Client: The target is a DUF7768 domain-containing protein from Selenomonas: MNASFPIIYICSAYRNNPRVNIMRAREYCRFAVRRGCIPLAPHLLFPQFMSEEQDRELAIHMNFVLLRQCKELWAFGMEITEGMQMEIAKARSLCIPVRYYNTKCEEVVWG
The starting nanobody, numbered sequentially, is: QVQLQESGGGLVQAGGSLRLSCAASGNTSSISIMGWYRQAPGKEREFVAAISWRGSTDYADSVKGRFTISRDNAKNTVYLQMNSLKPEDTAVYYCASDDDKYWGQGTQVTVSS

The two are predicted to dock like this:
């Protein structure tokens, strides 16, 4: 049987302001839910028990494993951070479609 | 760009209440999150509270249950209701938006014994 809810990788900033970026990421996840999708946001999960200083390389690898299971990657924000660029590049190499949204969940077209 | 104007600071006795306001003007359509930070003399600026344009909130542990952040989207204004004030809440309070890109000038809150 086919799944009725596509899994969407939620790509957005984290490190430069974790408190605010967590608030934003939760709103991006709610947007995906309202679109009938299952949001997957590793930056809402892994920082609860993994450290940026000691576990960053492992967390990046785990994110890529999870990304392979997603139908699309949705990138949110006014700027594409270095970490987001890595995830977007990985999605493209996996032929996973990428969509871009601003911080108010309005779809935008970027180059 | 965006200008932020704080108001409502002042002197208050411990246990009292105060309400701060922050009005945003300019190109406010790009603002998704506004918040409050504070800085006491000799200390680093610290997070107090934030609210998203959809109403989601976050608070520092030191103010949870005492402070409430709210937003009037029609006025592009954010409020900080501060109850049960303590002397350690004494600081300059700053309004900030969008990853701390825009800052107000600050308003002094002084809580006396």
């Amino acid at each position: 049987m086919n799944a009725s809810f596509p899994i969407i990788y939620i790509c957005s900033a984290y490190r430069n302001n974790p408190r605010v970026n967590i608030m934003r990421a939760r709103e991006y996840c709610r947007f995906a839910v309202r679109r009938g999708c299952i949001p997957l946001a590793p930056h809402l999960l892994f920082p609860q028990f993994m450290s940026e200083e000691q576990d960053r390389e492992l967390a990046i690898h785990m994110n890529f494993v999870l990304l392979r299971q997603c139908k699309e990657l949705w990138a949110f924000g006014m700027e594409i951070t270095e970490g987001m660029q890595m995830e977007i590049a990985k999605a493209r190499s996996l032929c996973i479609p990428v969509r871009y949204y601003n911080t108010k969940c309005e779809e935008v077209v970027w180059g | 760009q965006v200008q932020l104007q704080e108001s409502g600071g002042g002197l208050v006795q411990a246990g009292g209440s105060l309400r701060l306001s922050c009005a945003a003007s300019g190109n406010t359509s790009s603002i998704s999150i506004m918040g409050w930070y504070r800085q006491a003399p000799g200390k680093e600026r610290e997070f107090v509270a934030a609210i998203s344009w959809r109403g989601s909130t976050d608070y520092a542990d030191s103010v949870k249950g005492r402070f409430t952040i709210s937003r009037d989207n029609a006025k592009n204004t954010v409020y900080l209701q501060m109850n049960s004030l303590k002397p350690e809440d004494t600081a300059v309070y700053y309004c900030a938006s969008d990853d701390d890109k825009y800052w107000g000038q600050g308003t002094q809150v002084t809580v006396s014994s």

Consultant: The structures and binding effects here all come from prediction, not measurement.

Client: Is the S29D/S32D mutant predicted to bind less well than the starting design?

Consultant: No, better, so it becomes the running best. In CDR1, Asp29 keeps the backbone hydrogen bond to target Lys104, while Asp32 turns a hydrogen bond with target Arg24 into a salt bridge. Binder Asp98 loses its own bridge to Arg24, and binder Ser56 gains a hydrogen bond to target Arg30. Acids plausibly suit this basic surface, though neither change is isolated.

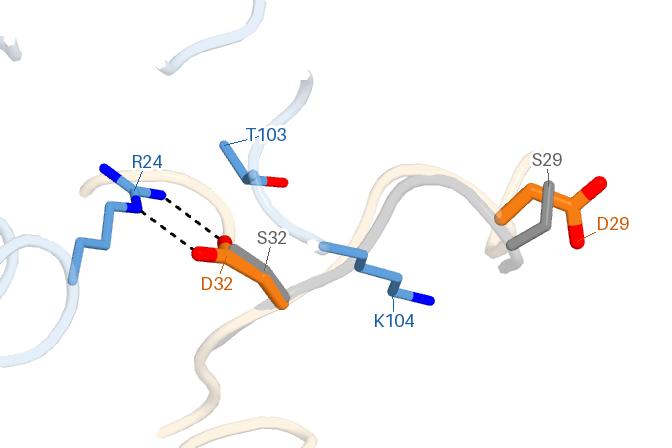
S29D/S32D beside target Arg24, Thr103 and Lys104, with old side chains gray, new ones orange and target residues blue. Dashes in these pictures mark polar contacts in a single prediction; the text counts only contacts that most of the models share.

Client: Judge D99Y: does predicted binding drop?

Consultant: Yes, sharply. Asp99 in CDR3 forms a salt bridge with target Arg24, and with tyrosine the binder has no reliable placement. The ring may be too bulky here.

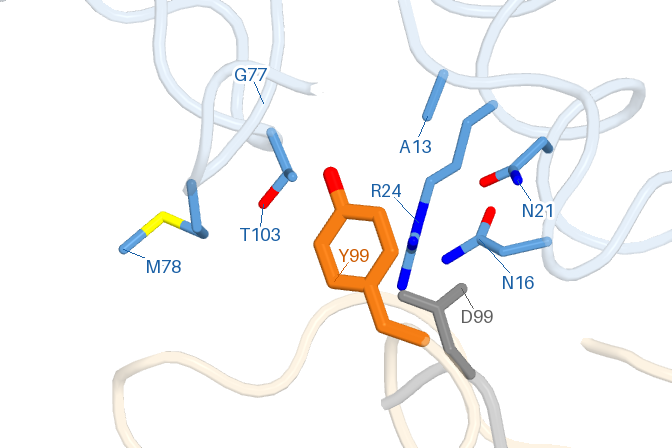
D99Y near target Asn16, Asn21 and Arg24.

Client: Could S52R/R54M give a tighter predicted hold?

Consultant: No, a far looser one, with no dependable pose. Both CDR2 residues touch target Glu27 in the running best, Ser52 through a hydrogen bond. Arginine at 52 might be repelled by the target's nearby arginines, but Met54 could also be responsible.

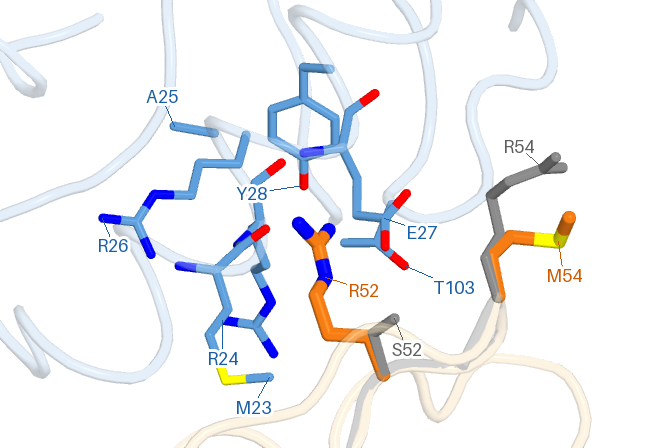
S52R/R54M laid onto the earlier pose, near target Met23, Arg24 and Glu27.

Client: D32R: keep or toss, going by predicted binding?

Consultant: Toss; it worsens greatly, and the complex becomes uncertain. Binder Asp32 pairs with target Arg24, so reversing its charge probably replaces attraction with repulsion.

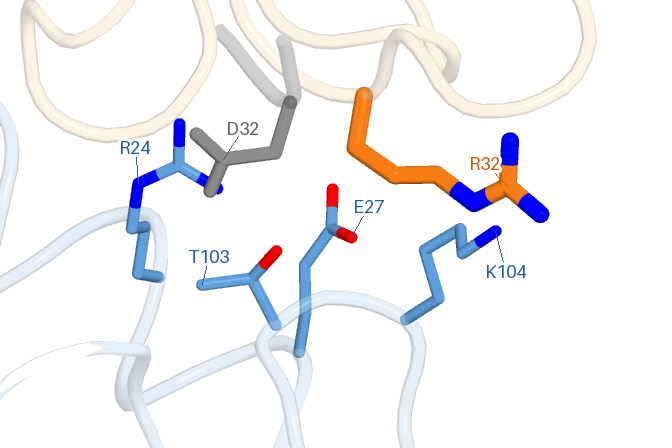
D32R near target Arg24, Thr103 and Lys104.

Client: Is D58N/D99Q expected to bind less well than the running best?

Consultant: Yes, far less well. Asp58 in CDR2 bridges to target Arg19, and binder Asp99 to target Arg24. Neutral amides can hydrogen-bond but cannot form salt bridges, and no convincing pose emerges. I cannot say which change matters more.

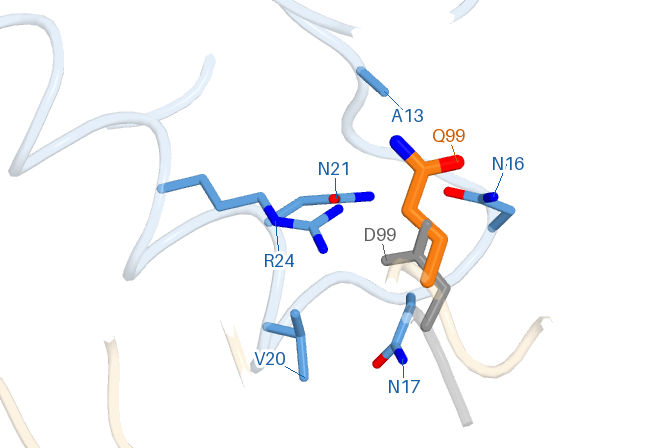
D99Q near target Asn17, Val20 and Arg24.

Client: Judge S56T/D100I: does modelled binding drop?

Consultant: Yes, it drops. Ser56 in CDR2 hydrogen-bonds to target Glu27 and Arg30, whereas threonine keeps only Glu27. In CDR3, isoleucine cannot replace Asp100's hydrogen bond to target Asn17. Binder Asp98 regains its bridge, but other contacts slip, including binder Ile33 against target Met23.

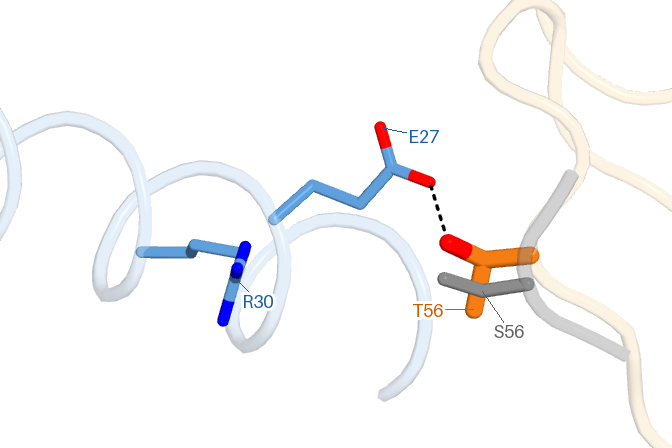
S56T beside target Glu27 and Arg30.

Client: Could A50V/S52R tighten the computed hold?

Consultant: No, it is much looser, and the binder's position is unresolved. Ala50 in CDR2 rests against target Met23, where valine might crowd it. Arg52 also removes serine's hydrogen bond to target Glu27. Its presence in both this mutant and S52R/R54M makes it the likelier cause.

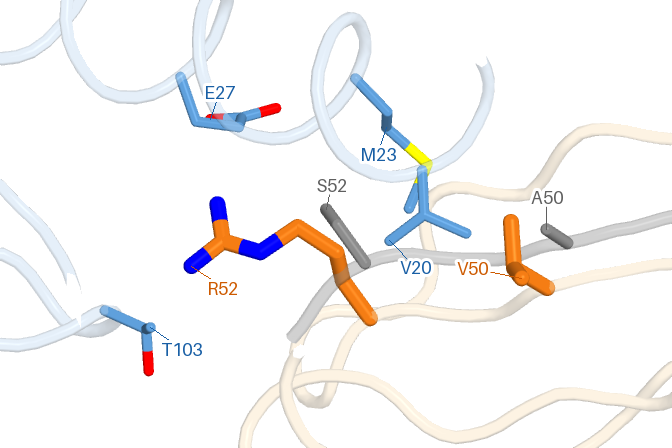
A50V/S52R near target Val20, Met23 and Glu27.

Client: D99A: keep or toss, on the predictions?

Consultant: Either; binding is about the same, so the running best stays. Alanine gives up the salt bridge and only grazes target Asn17, Val20 and Arg24. That bridge appears dispensable, which suggests tyrosine's problem was size.

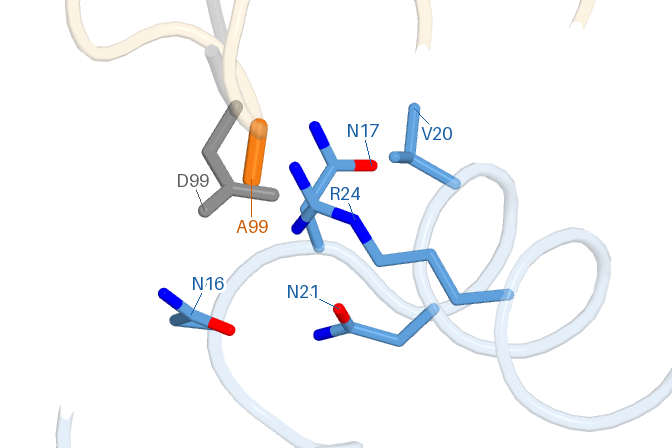
D99A near target Asn17, Val20 and Arg24.

Client: Does W53N bind less well in the model?

Consultant: Yes, far less well, with no trustworthy pose. Trp53 in CDR2 lies against target Lys104 and hydrogen-bonds to the backbone of target Thr103. Asparagine probably cannot replace the broad ring along lysine's hydrocarbon stem.

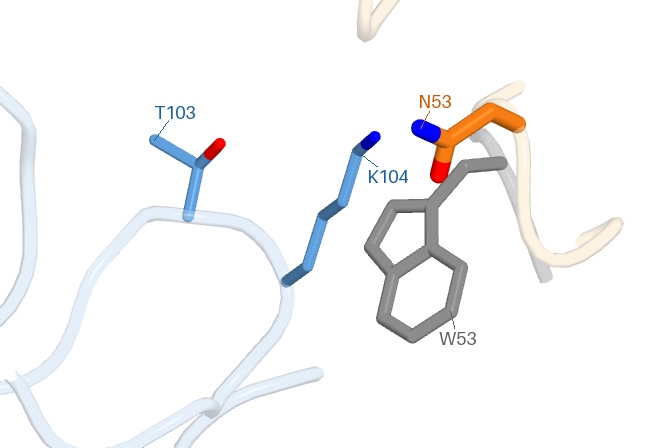
W53N beside target Thr103 and Lys104.

Client: Judge W53E/D99W: does expected binding drop?

Consultant: Yes, steeply, and the binder finds no settled position. Glu53 offers target Lys104 an opposite charge but removes the ring that lay against it. Trp99 puts bulk where aspartate met target Arg24. Either could be enough.

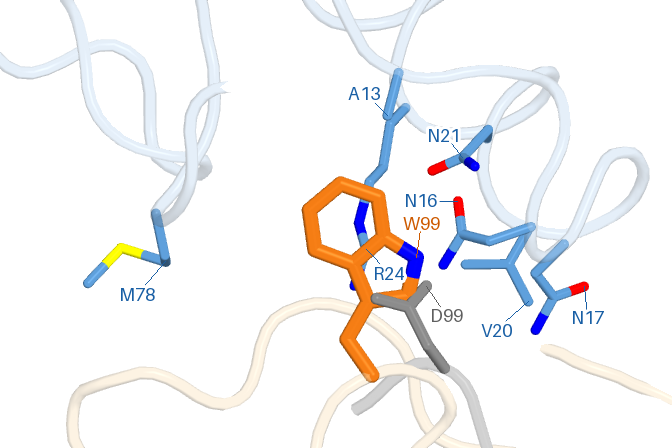
D99W laid onto the earlier pose, near target Asn17, Val20 and Arg24.

Client: Could S56N/D100L strengthen the predicted hold?

Consultant: No, it weakens greatly, leaving the arrangement in doubt. Asparagine may not reproduce binder Ser56's hydrogen bonds to target Glu27 and Arg30, and leucine's side chain cannot make Asp100's bond to target Asn17.

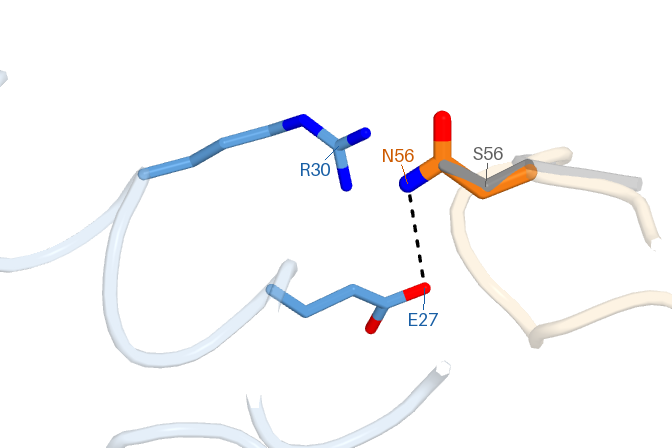
S56N near target Glu27 and Arg30.

Client: R54K/D99A: keep or toss, for modelled binding?

Consultant: Keep; it improves, giving a new running best. Like arginine, binder Lys54 touches target Glu27 and sits near the like-charged Arg34. Ala99 drops its bridge to target Arg24, while binder Asp98 regains one. Since D99A alone made little difference, the gain probably involves Lys54, though its unchanged contacts don't show how.

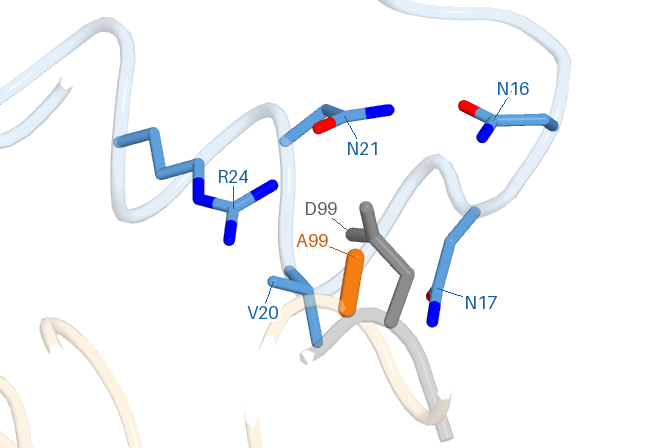
D99A, from R54K/D99A, near target Asn17, Val20 and Arg24.

Client: Is D29E/I51R predicted to bind less well than that?

Consultant: Yes, less well. Binder Glu29 keeps the backbone bond to target Lys104, and Arg51 in CDR2 only brushes target Met23, as isoleucine did. The losses are elsewhere: binder Ser52 and Lys54 sit less snugly against target Glu27, and Asp98's bridge goes. A subtle loop shift could explain that.

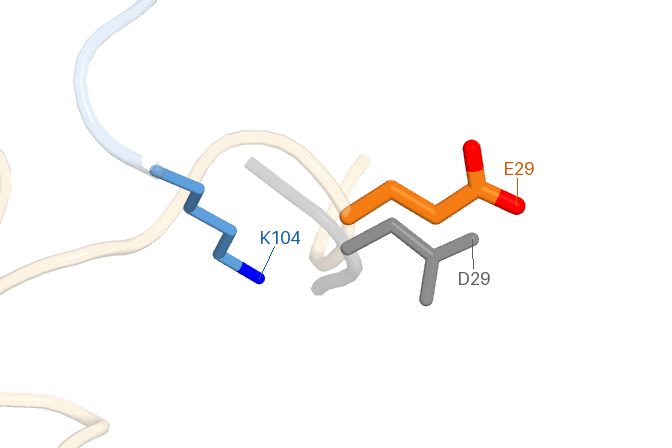
D29E beside target Lys104.

Client: Judge S56G: does computed binding drop?

Consultant: Yes, it drops. Without serine's hydroxyl, binder position 56 loses its hydrogen bonds to target Glu27 and Arg30 and merely skims Met23 and Glu27. Glycine may also loosen the loop.

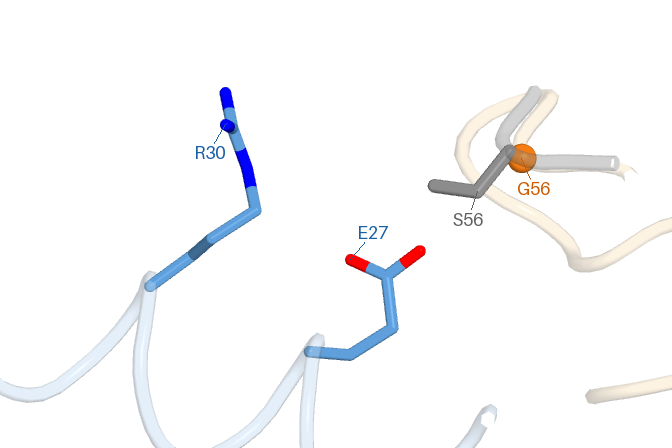
S56G near target Glu27 and Arg30.

Client: Could S30D/D100G give a tighter hold in the model?

Consultant: No, a looser one. Ser30 in CDR1 only grazed target Thr103, and aspartate makes no lasting contact. Gly100 loses the hydrogen bond to target Asn17. Binder Ala99 picks up contacts with target Asn17 and Val20, apparently without compensating.

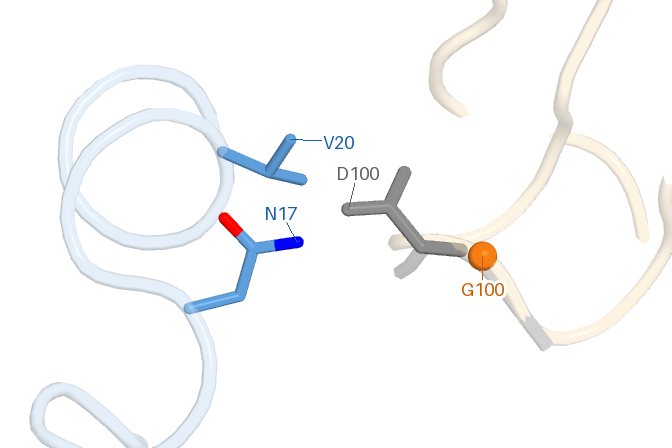
D100G near target Asn17 and Val20.

Client: S52L: keep or toss, by expected binding?

Consultant: Keep; it improves, and this becomes the running best. Binder position 52 trades its hydrogen bond with target Glu27 for a nonpolar contact with target Met23. Binder Ser56 also loses its bond to Glu27, and Ile33 its contact with target Arg24. Covering the greasy methionine seems to outweigh those losses.

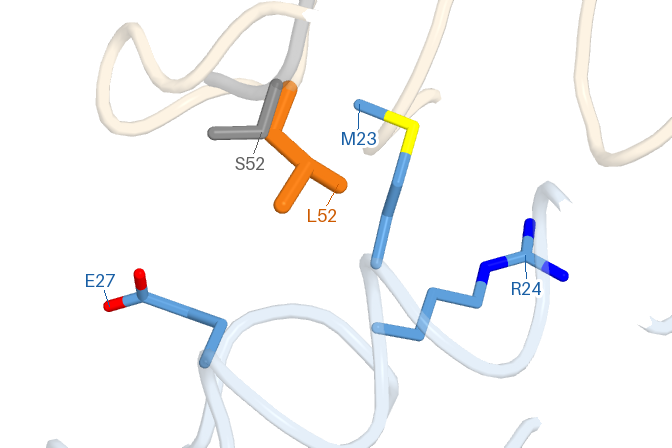
S52L near target Met23, Arg24 and Glu27.

Client: Is D32S/S56E expected to bind less well?

Consultant: Yes, less well. Binder Ser56 now makes only glancing contacts, and glutamate adds salt bridges to target Arg26 and Arg30. But binder Ser32 has just hydrogen bonds to target Arg24 and Thr103 in place of aspartate's salt bridge. That bridge may be worth more than the new ones, though the changes aren't separated.

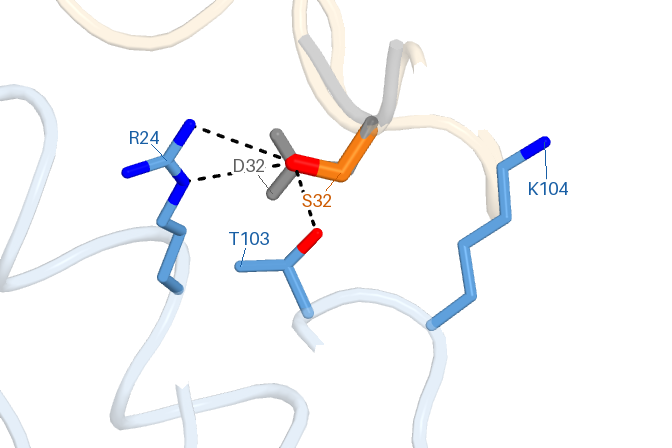
D32S near target Arg24, Thr103 and Lys104.

Client: Judge W53Y: does predicted binding drop?

Consultant: Yes, by a lot. Although aromatic, tyrosine fails to keep Trp53's contact with target Lys104. In CDR3, Asp98 and Asp100 also lose their links to target Arg24 and Asn17, suggesting that the larger ring steadies the whole binder.

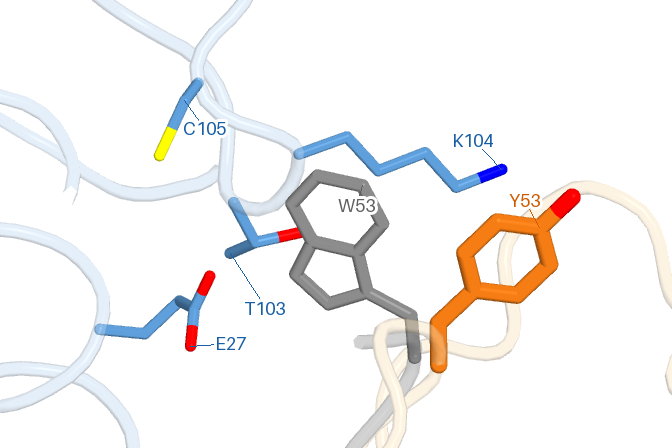
W53Y near target Glu27, Thr103 and Lys104.

Client: Could D32S/W53E tighten the modelled hold?

Consultant: No, it is far looser, with no credible pose. The binder gives up both the acid paired with target Arg24 and the ring against target Lys104, probably losing two anchors at once.

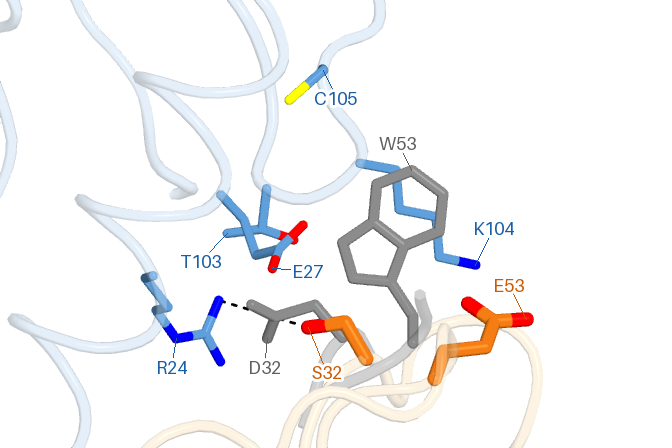
D32S/W53E near target Arg24, Thr103 and Lys104.

Client: Which design comes out best overall?

Consultant: The one carrying S29D/S32D/S52L/R54K/D99A. It is predicted to bind far better than the start, with moderate confidence in its interface. Its sequence is: QVQLQESGGGLVQAGGSLRLSCAASGNTDSIDIMGWYRQAPGKEREFVAAILWKGSTDYADSVKGRFTISRDNAKNTVYLQMNSLKPEDTAVYYCASDADKYWGQGTQVTVSS

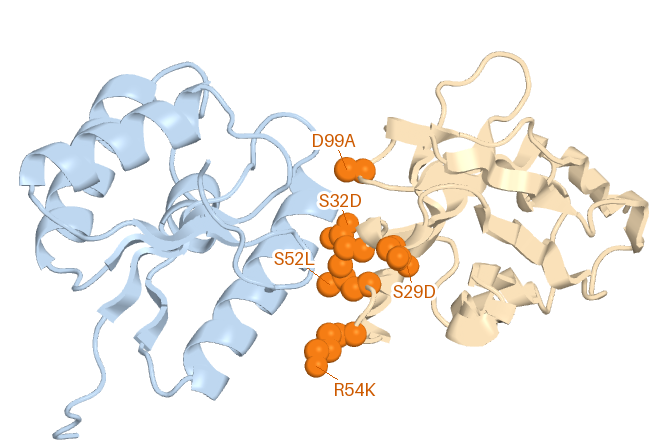
The final complex, with the target pale blue, the binder pale orange and changed side chains as orange spheres.

Client: What does this target want from a binder?

Consultant: The predictions favor acids facing its arginines: binder Asp32 and Asp98 at target Arg24, and binder Asp58 at target Arg19. They favor nonpolar cover for target Met23 from binder Ile33, Ala50 and Leu52, and tryptophan at 53 against target Lys104, which the backbone of binder Asp29 and Ile31 also holds. Binder Lys54 touches target Glu27. Ser56 and Asp100 look worth retaining, although Asp100 was only replaced alongside other changes.

They argue against arginine at binder positions 32 and 52, replacing Trp53, and bulk at 99, where alanine suffices. Extra salt bridges alone do not guarantee better predicted binding.